A tryptophan in a surface loop marks the site considered here on ribosomal protein S18-alanine N-acetyltransferase from a Christensenellaceae bacterium. Around it lie tyrosine-bearing loops, a helix and a stretch of sheet, all contacted by an 84-residue minibinder. Nothing here comes from experiment: both the structures and the effects on binding are computed.

The target sequence is: MSDYSIRRAKLSDIEAVYAIECAVYNAPWSLDSFEFEIITNPVAHYFVVEYEGSIIAYAGIHVILEEAYITNIAVLPAYRQKGIGTMLLSHVIKHASKLGATYITLEVRTSNAAAISLYKRFGFHIVNMRKNYYQDTGEDAYLMLCDKLPFPDIDFME

The starting binder is: MTEEQKKFRAAAIKLIIKFSQKYNATASEFFAVVLPSQEALSEVMKQFGLDDFSEEEKKRFLEWLKENKEFLVDFFDGNPSHAN

A model of the two together, with the target as the first chain:
């Protein structure tokens, strides 16, 4: 994992985040939605992974009181299976815990076995299925929950 | 954004997400349930642990929801979670 770094997303990252979204998803979020989330939304917290001057991954969460919700997590295909998804997920879970969250939920495509396996390793478990959640395919989503968040880590600087 | 506007936005986001998760509902359906009256809004708020609002705050929150419905519906119903 040398030379990969995580930092908070900023205004200048929005185009790169959108480009990753478009490269990874058939029905990407709009650029305006990322601008809202990164700049305006008081409950949203977004992070990017930099490698050699380029943004190659991002993740976002909402944190409201004791609850957190993962909105997005994406890694460029060329950088998958290098532990970047694990690093991002660990970072956002620790950040949510620092902000007071005691549990976190997410939706994931039922066909995404790799992501589901990763989330299970972090202590997420399936608690519901949302029929036809994904408009692009009509695919169902699992609703997953992690209710054993780690205590805050003081190594978060910012 | 004022502190009240931040409180209202956080509450709306929580309610939309929790309502969606519980009922497999869209943001549009959430608004159809809560906008008809302050009583309807109050009942959903209590269900999801937002019972700290005064009656005057709920009145202002209902008006805020009406003003922000279009943006929130477009945001939530146009952007499903991409936890990949």
């Amino acid at each position: 994992m040398s030379d990969y770094s995580i930092r908070r997303a900023k205004l200048s990252d929005i185009e790169a985040v959108y480009a990753i979204e478009c490269a990874v998803y058939n029905a990407p979020w709009s650029l305006d939605s990322f601008e809202f989330e990164i700049i305006t939304n008081p409950v949203a917290h977004y992070f990017v992974v930099e490698y050699e001057g380029s943004i190659i991954a991002y993740a976002g969460i909402h944190v409201i009181l004791e609850e957190a919700y993962i909105t997005n997590i994406a890694v460029l295909p060329a950088y998958r299976q290098k532990g970047i998804g694990t690093m991002l997920l660990s970072h956002v879970i620790k950040h949510a815990s620092k902000l007071g969250a005691t549990y976190i939920t997410l939706e994931v495509r039922t066909s995404n076995a790799a992501a589901i396996s990763l989330y299970k390793r972090f202590g997420f478990h399936i608690v519901n299925m949302r029929k036809n959640y994904y408009q692009d395919t009509g695919e169902d989503a699992y609703l997953m929950l992690c209710d054993k968040l780690p205590f805050p880590d003081i190594d978060f600087m910012e | 954004m004022t502190e009240e506007q931040k409180k209202f936005r956080a509450a709306a986001i929580k309610l939309i997400i929790k309502f969606s998760q519980k009922y497999n509902a869209t943001a549009s359906e959430f608004f159809a349930v809560v906008l008809p009256s302050q009583e309807a809004l109050s009942e959903v708020m209590k269900q999801f642990g937002l019972d700290d609002f005064s009656e005057e705050e709920k009145k202002r929150f209902l008006e805020w929801l009406k003003e922000n419905k279009e943006f929130l519906v477009d945001f939530f119903d146009g952007n499903p979670s991409h936890a990949n």

The binder's first helix runs from the target's Pro42 past Ile64 and Tyr69 to Arg130. Its fourth helix meets the target's Phe36, and its C-terminal tail passes that tryptophan, Trp29, to pair with the target's backbone at Thr71 and Ile73. Each trial makes replacements in the parent sequence, the best design up to that point.

The variant with Arg9Tyr and Ile13His, assessed against the target, shows a predicted gain in affinity. In the first helix, Tyr9 keeps the arginine's contacts with the target's Phe36 and Pro42 and adds a hydrogen bond to Asn41. His13 lies against the target's Val43 and Ile64, as isoleucine does, and also bonds to His62. Both rings combine packing with a polar group, but their contributions cannot be separated. The pair enters the parent sequence.

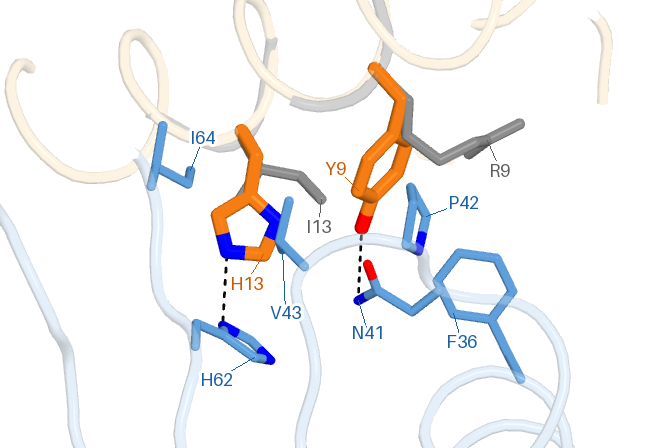
Arg9Tyr and Ile13His, with old side chains in gray, new ones in orange and target residues, including Phe36, Asn41 and His62, in blue. Throughout, dashed lines are the polar contacts of just the one model drawn; the text counts only contacts that most of the models share.

For the variant with Ser20Trp and Asn24Asp, the predicted strength of binding shrinks sharply. Trp20, late in the first helix, trades serine's side-chain hydrogen bond to the target's Arg130 for packing against Glu107, Arg130 and Tyr133. Asp24, in the following loop, forms a salt bridge with Arg130 but loses asparagine's bond to the target's Lys131 backbone. Either replacement could be responsible, and neither is kept.

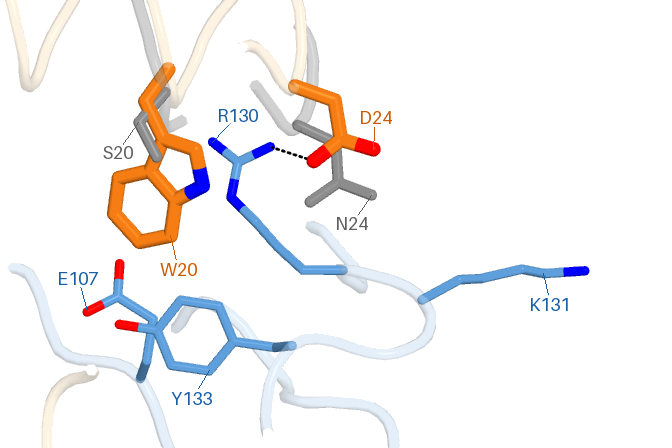
Ser20Trp and Asn24Asp near the target's Glu107, Arg130, Lys131 and Tyr133.

The replacement Gln21Arg is computed to be roughly neutral for binding. Arginine preserves glutamine's contacts with the target's Thr105 and Leu143 and forms a salt bridge with Glu107, but it also brings positive charge close to the target's Arg130. Attraction and repulsion may cancel, and Gln21 stays.

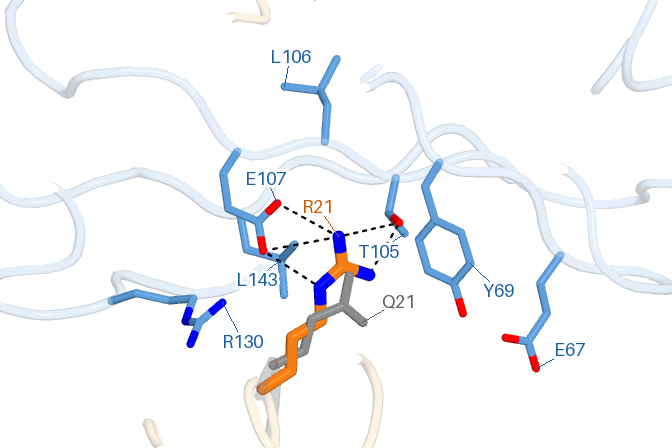
Gln21Arg among the target's Thr105, Glu107, Arg130 and Leu143.

When it comes to Ser81Asp with Ala83Leu, predicted binding gets worse. In the tail, Ser81 hydrogen-bonds to the target's backbone at Thr71 and Glu107. Aspartate gives this up for a salt bridge with the target's Arg109, close to the like charge of Asp136, while Leu83 loses alanine's backbone bond to the target's Tyr119. Together they probably unsettle the tail, and both are dropped.

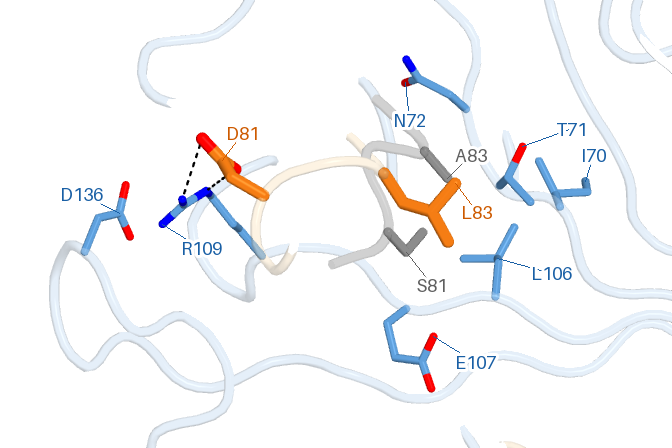
Ser81Asp and Ala83Leu with the target's Thr71, Glu107, Arg109 and Asp136.

With Asn79Trp present, the binder's hold on the target is expected to loosen. Asparagine rests on the target's Trp29 and bonds to Ser33. Tryptophan reaches further, to the target's His62, Tyr69 and Thr71, but the Ser33 bond disappears, as do hydrogen bonds from the binder's Pro80 and Ser81. The bulky ring seems to shift its neighbours, so Asn79 is retained.

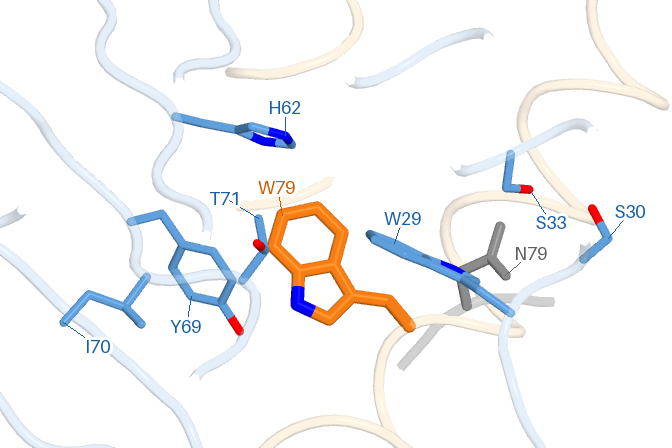
Asn79Trp beside the target's Trp29, Ser33, His62 and Tyr69.

The predicted effect of Phe75Asn is weaker binding. From the fourth helix, phenylalanine covers the target's Trp29, Ser33, Phe36 and Glu37, whereas asparagine only grazes Ser33 and Phe36. A small polar group presumably leaves this partly aromatic patch exposed, and the parent sequence keeps Phe75.

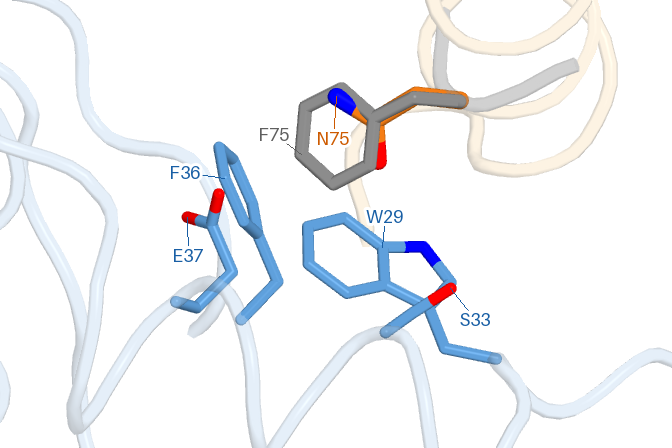
Phe75Asn facing the target's Trp29, Ser33, Phe36 and Glu37.

The Ser20Ala variant shows essentially no change in predicted affinity. Alanine lacks serine's hydrogen bonds to the target's Arg130, but the backbone of the binder's Ala25 picks up a bond to that arginine. The hydroxyl therefore appears dispensable, although Ser20 remains in place.

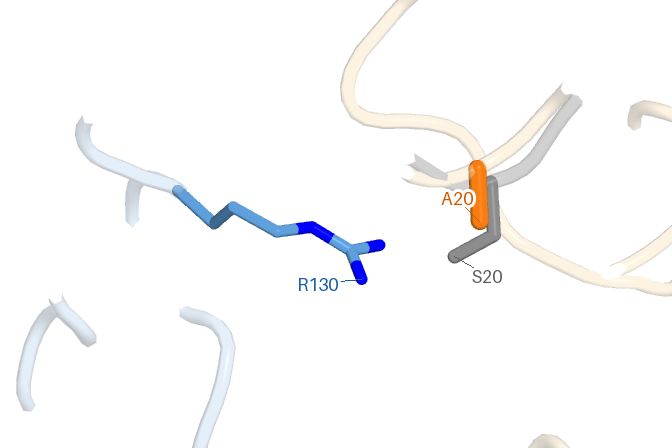
Ser20Ala next to the target's Arg130.

For Phe71Gln combined with His82Phe, the computed strength of binding falls steeply. In the parent sequence, Phe71 lies against the target's Phe36, and His82 bonds to the target's Glu21 while nestling against Tyr25, Pro28 and Trp29. The variant cannot be placed reliably on the target, so its contacts are unknown. Losing either the aromatic contact or histidine's polar ring could matter, and both replacements are discarded.

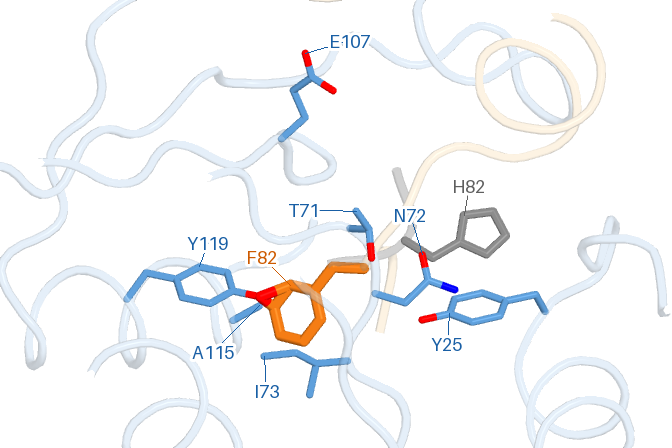
His82Phe with the target's Tyr25, Thr71, Asn72 and Ile73.

The replacement Lys14Arg is predicted to stabilize binding. In the first helix, lysine touches only the target's Ile64, while arginine extends along Leu65 and forms salt bridges with Glu66 and Glu67. Its broad guanidinium group plausibly suits this acidic turn, and Arg14 is carried forward.

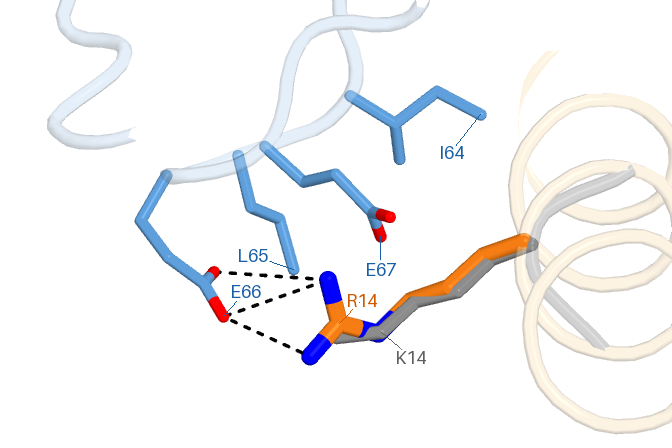
Lys14Arg at the target's Ile64, Leu65, Glu66 and Glu67.

As for Asn24Tyr, modelled binding gets much worse. Tyrosine still touches the target's Arg130 and bonds to Asn128, but loses asparagine's hydrogen bonds to Arg130 and the Lys131 backbone. The earlier Asp24 also lacks the Lys131 bond, which suggests that a compact amide, able both to donate and to accept, fits best. Asn24 stays.

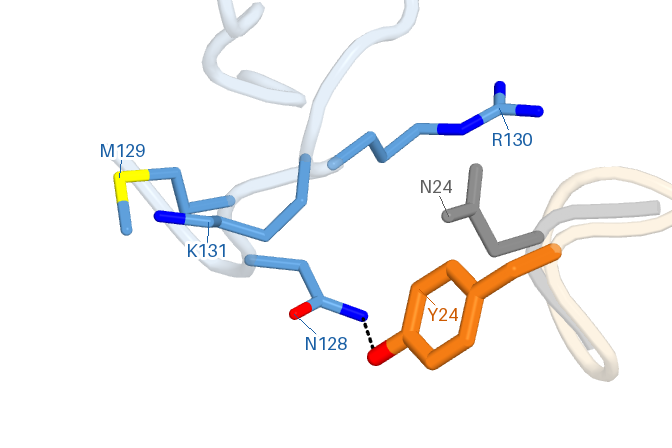
Asn24Tyr alongside the target's Asn128, Arg130 and Lys131.

Provided Lys18His is present, the binder's predicted hold slackens. Lys18, in the first helix, forms a salt bridge with the target's Glu67 and a hydrogen bond to Tyr103. Histidine, shorter and mostly uncharged, bonds to Glu67 but no longer reaches Tyr103. Charge and length probably both count, and Lys18 is kept.

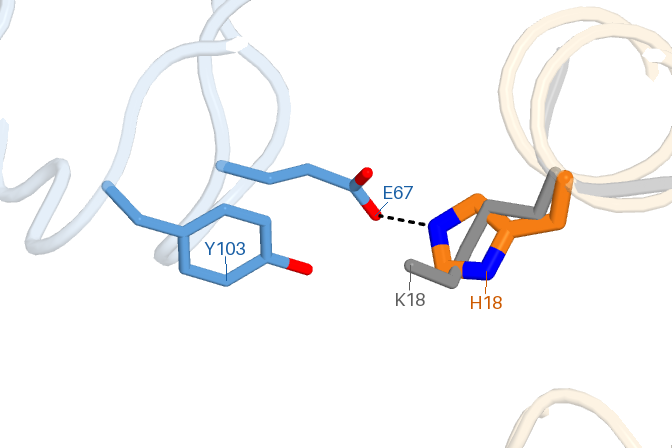
Lys18His with the target's Glu67 and Tyr103.

The expected effect of Ile17Arg is much stronger binding. Arginine keeps isoleucine's packing against the target's Tyr69 and adds a hydrogen bond to His62. The binder's His13 switches from His62 to the target's Asn41, which Tyr9 releases. A long chain with a polar tip seems well matched to this part of the sheet, though the rearrangement may contribute. Arg17 joins the parent sequence.

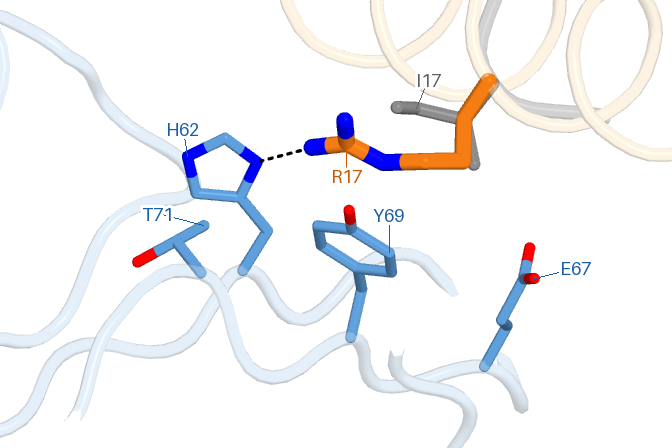
Ile17Arg near the target's His62, Glu67, Tyr69 and Thr71.

The variant with His82Met and Asn84Trp shows a large loss in predicted affinity. Met82 retains contact with the target's Tyr25 but loses histidine's Glu21 bond and its packing on Pro28 and Trp29. Trp84 finds new contacts, including the target's Val75 and Arg80, yet neither position now pairs with the target's Ile73 backbone. The tail appears to be reseated, with neither replacement isolated as the cause, and both are rejected.

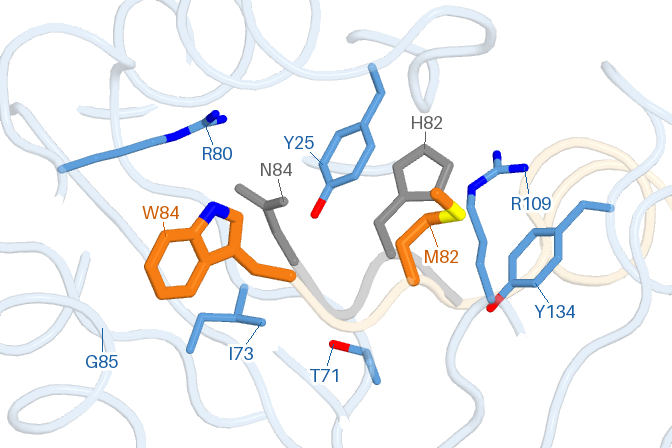
His82Met and Asn84Trp among the target's Tyr25, Thr71, Ile73 and Arg80.

For His13Ile with Arg14Lys, the predicted strength of binding persists at about the same level. These reversions keep packing against the target's Val43 and Ile64 but remove the Asn41 bond and the salt bridges to Glu66 and Glu67. The contacts do not explain this tolerance, given the earlier gain from Arg14, whose benefit may depend on context. His13 and Arg14 remain.

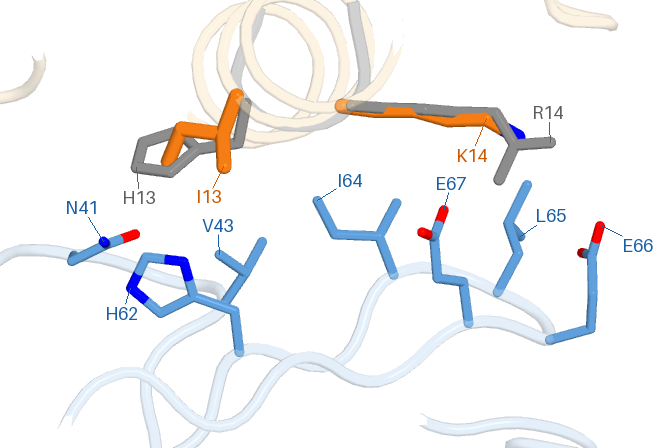
His13Ile and Arg14Lys with the target's Asn41, Val43, Ile64, Glu66 and Glu67.

The replacement Ser81Phe is computed to destabilize binding. Phenylalanine packs against the target's Trp29 and Thr71 but cannot make serine's bond to the Glu107 backbone. The binder's His82 loses contact with the target's Pro28 and Trp29, and Arg17 loses its bond to His62. As with aspartate here, a larger side chain seems to fit poorly, and Ser81 is retained.

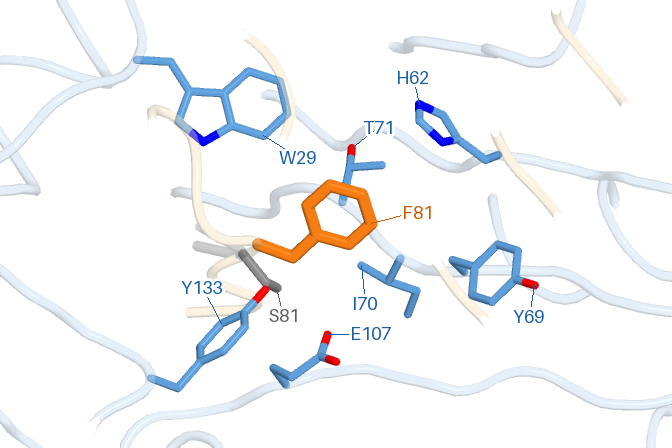
Ser81Phe beside the target's Trp29, Thr71, Glu107 and Tyr133.

When it comes to Ala83Ser, predicted binding stays about where it was. Serine keeps alanine's contact with the target's Tyr119 and adds a hydrogen bond to it, with backbone bonds to Tyr25 and Asn112. The binder's His82 meanwhile loses its own bond to Tyr25, so gains and losses may balance. Ala83 stays.

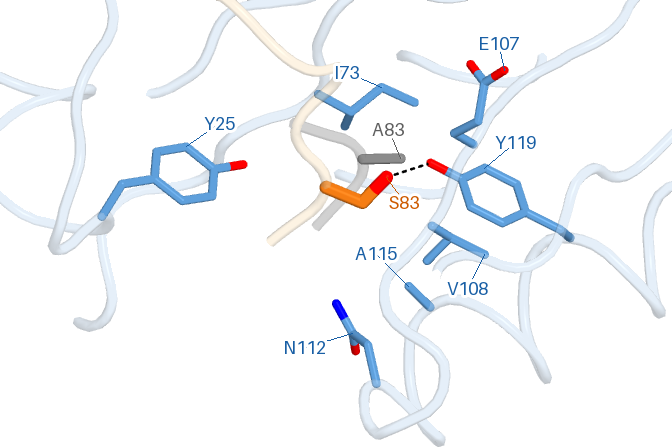
Ala83Ser near the target's Tyr25, Asn112 and Tyr119.

With Arg17Phe present, the binder's hold is predicted to loosen greatly. Phenylalanine lies against the target's Glu67 and Tyr69 but cannot hydrogen-bond to His62, and the binder's Tyr9 and His13 resume their earlier partners. Isoleucine and phenylalanine both fare far worse than arginine, which suggests that nonpolar packing alone serves this position poorly. Arg17 is kept.

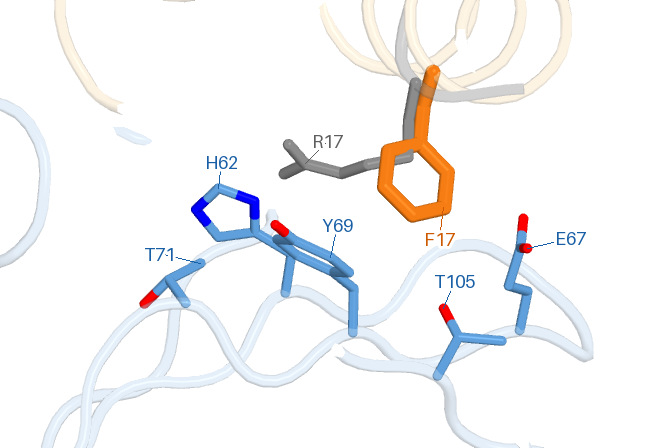
Arg17Phe with the target's His62, Glu67 and Tyr69.

The best design overall carries Arg9Tyr, Ile13His, Lys14Arg and Ile17Arg, all in the first helix. It is predicted to bind far better than the starting binder, and its interface is modelled with confidence.

Its sequence is: MTEEQKKFYAAAHRLIRKFSQKYNATASEFFAVVLPSQEALSEVMKQFGLDDFSEEEKKRFLEWLKENKEFLVDFFDGNPSHAN

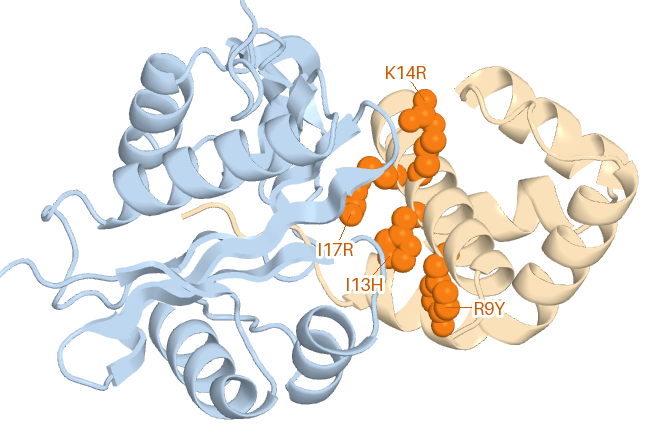
The final complex, with the target in pale blue, the binder in pale orange and side chains that differ from the start as orange spheres.

Along the binder's first helix, the predictions favor side chains that both pack and make polar contacts. Arginine at position 17, against the target's His62 and Tyr69, is the clearest case. Lysine at 18 suits the target's Glu67, while arginine at 14 and the Tyr9 and His13 pair help with less certain individual shares. Just beyond the helix, position 24 calls for asparagine at the target's Arg130 and Lys131, whereas position 20 tolerates alanine and position 21 arginine.

Elsewhere the predictions favor phenylalanine at 75, over the target's Trp29 and Phe36, and a closely fitting tail, with asparagine at 79, serine at 81 and alanine or serine at 83. Phe71, His82 and Asn84 are best preserved, though each is tested only in a paired replacement. The choices to avoid are a purely nonpolar residue at 17, histidine at 18, a small polar residue at 75, and bulky rings at 24, 79 or 81, where new packing comes at the cost of existing hydrogen bonds.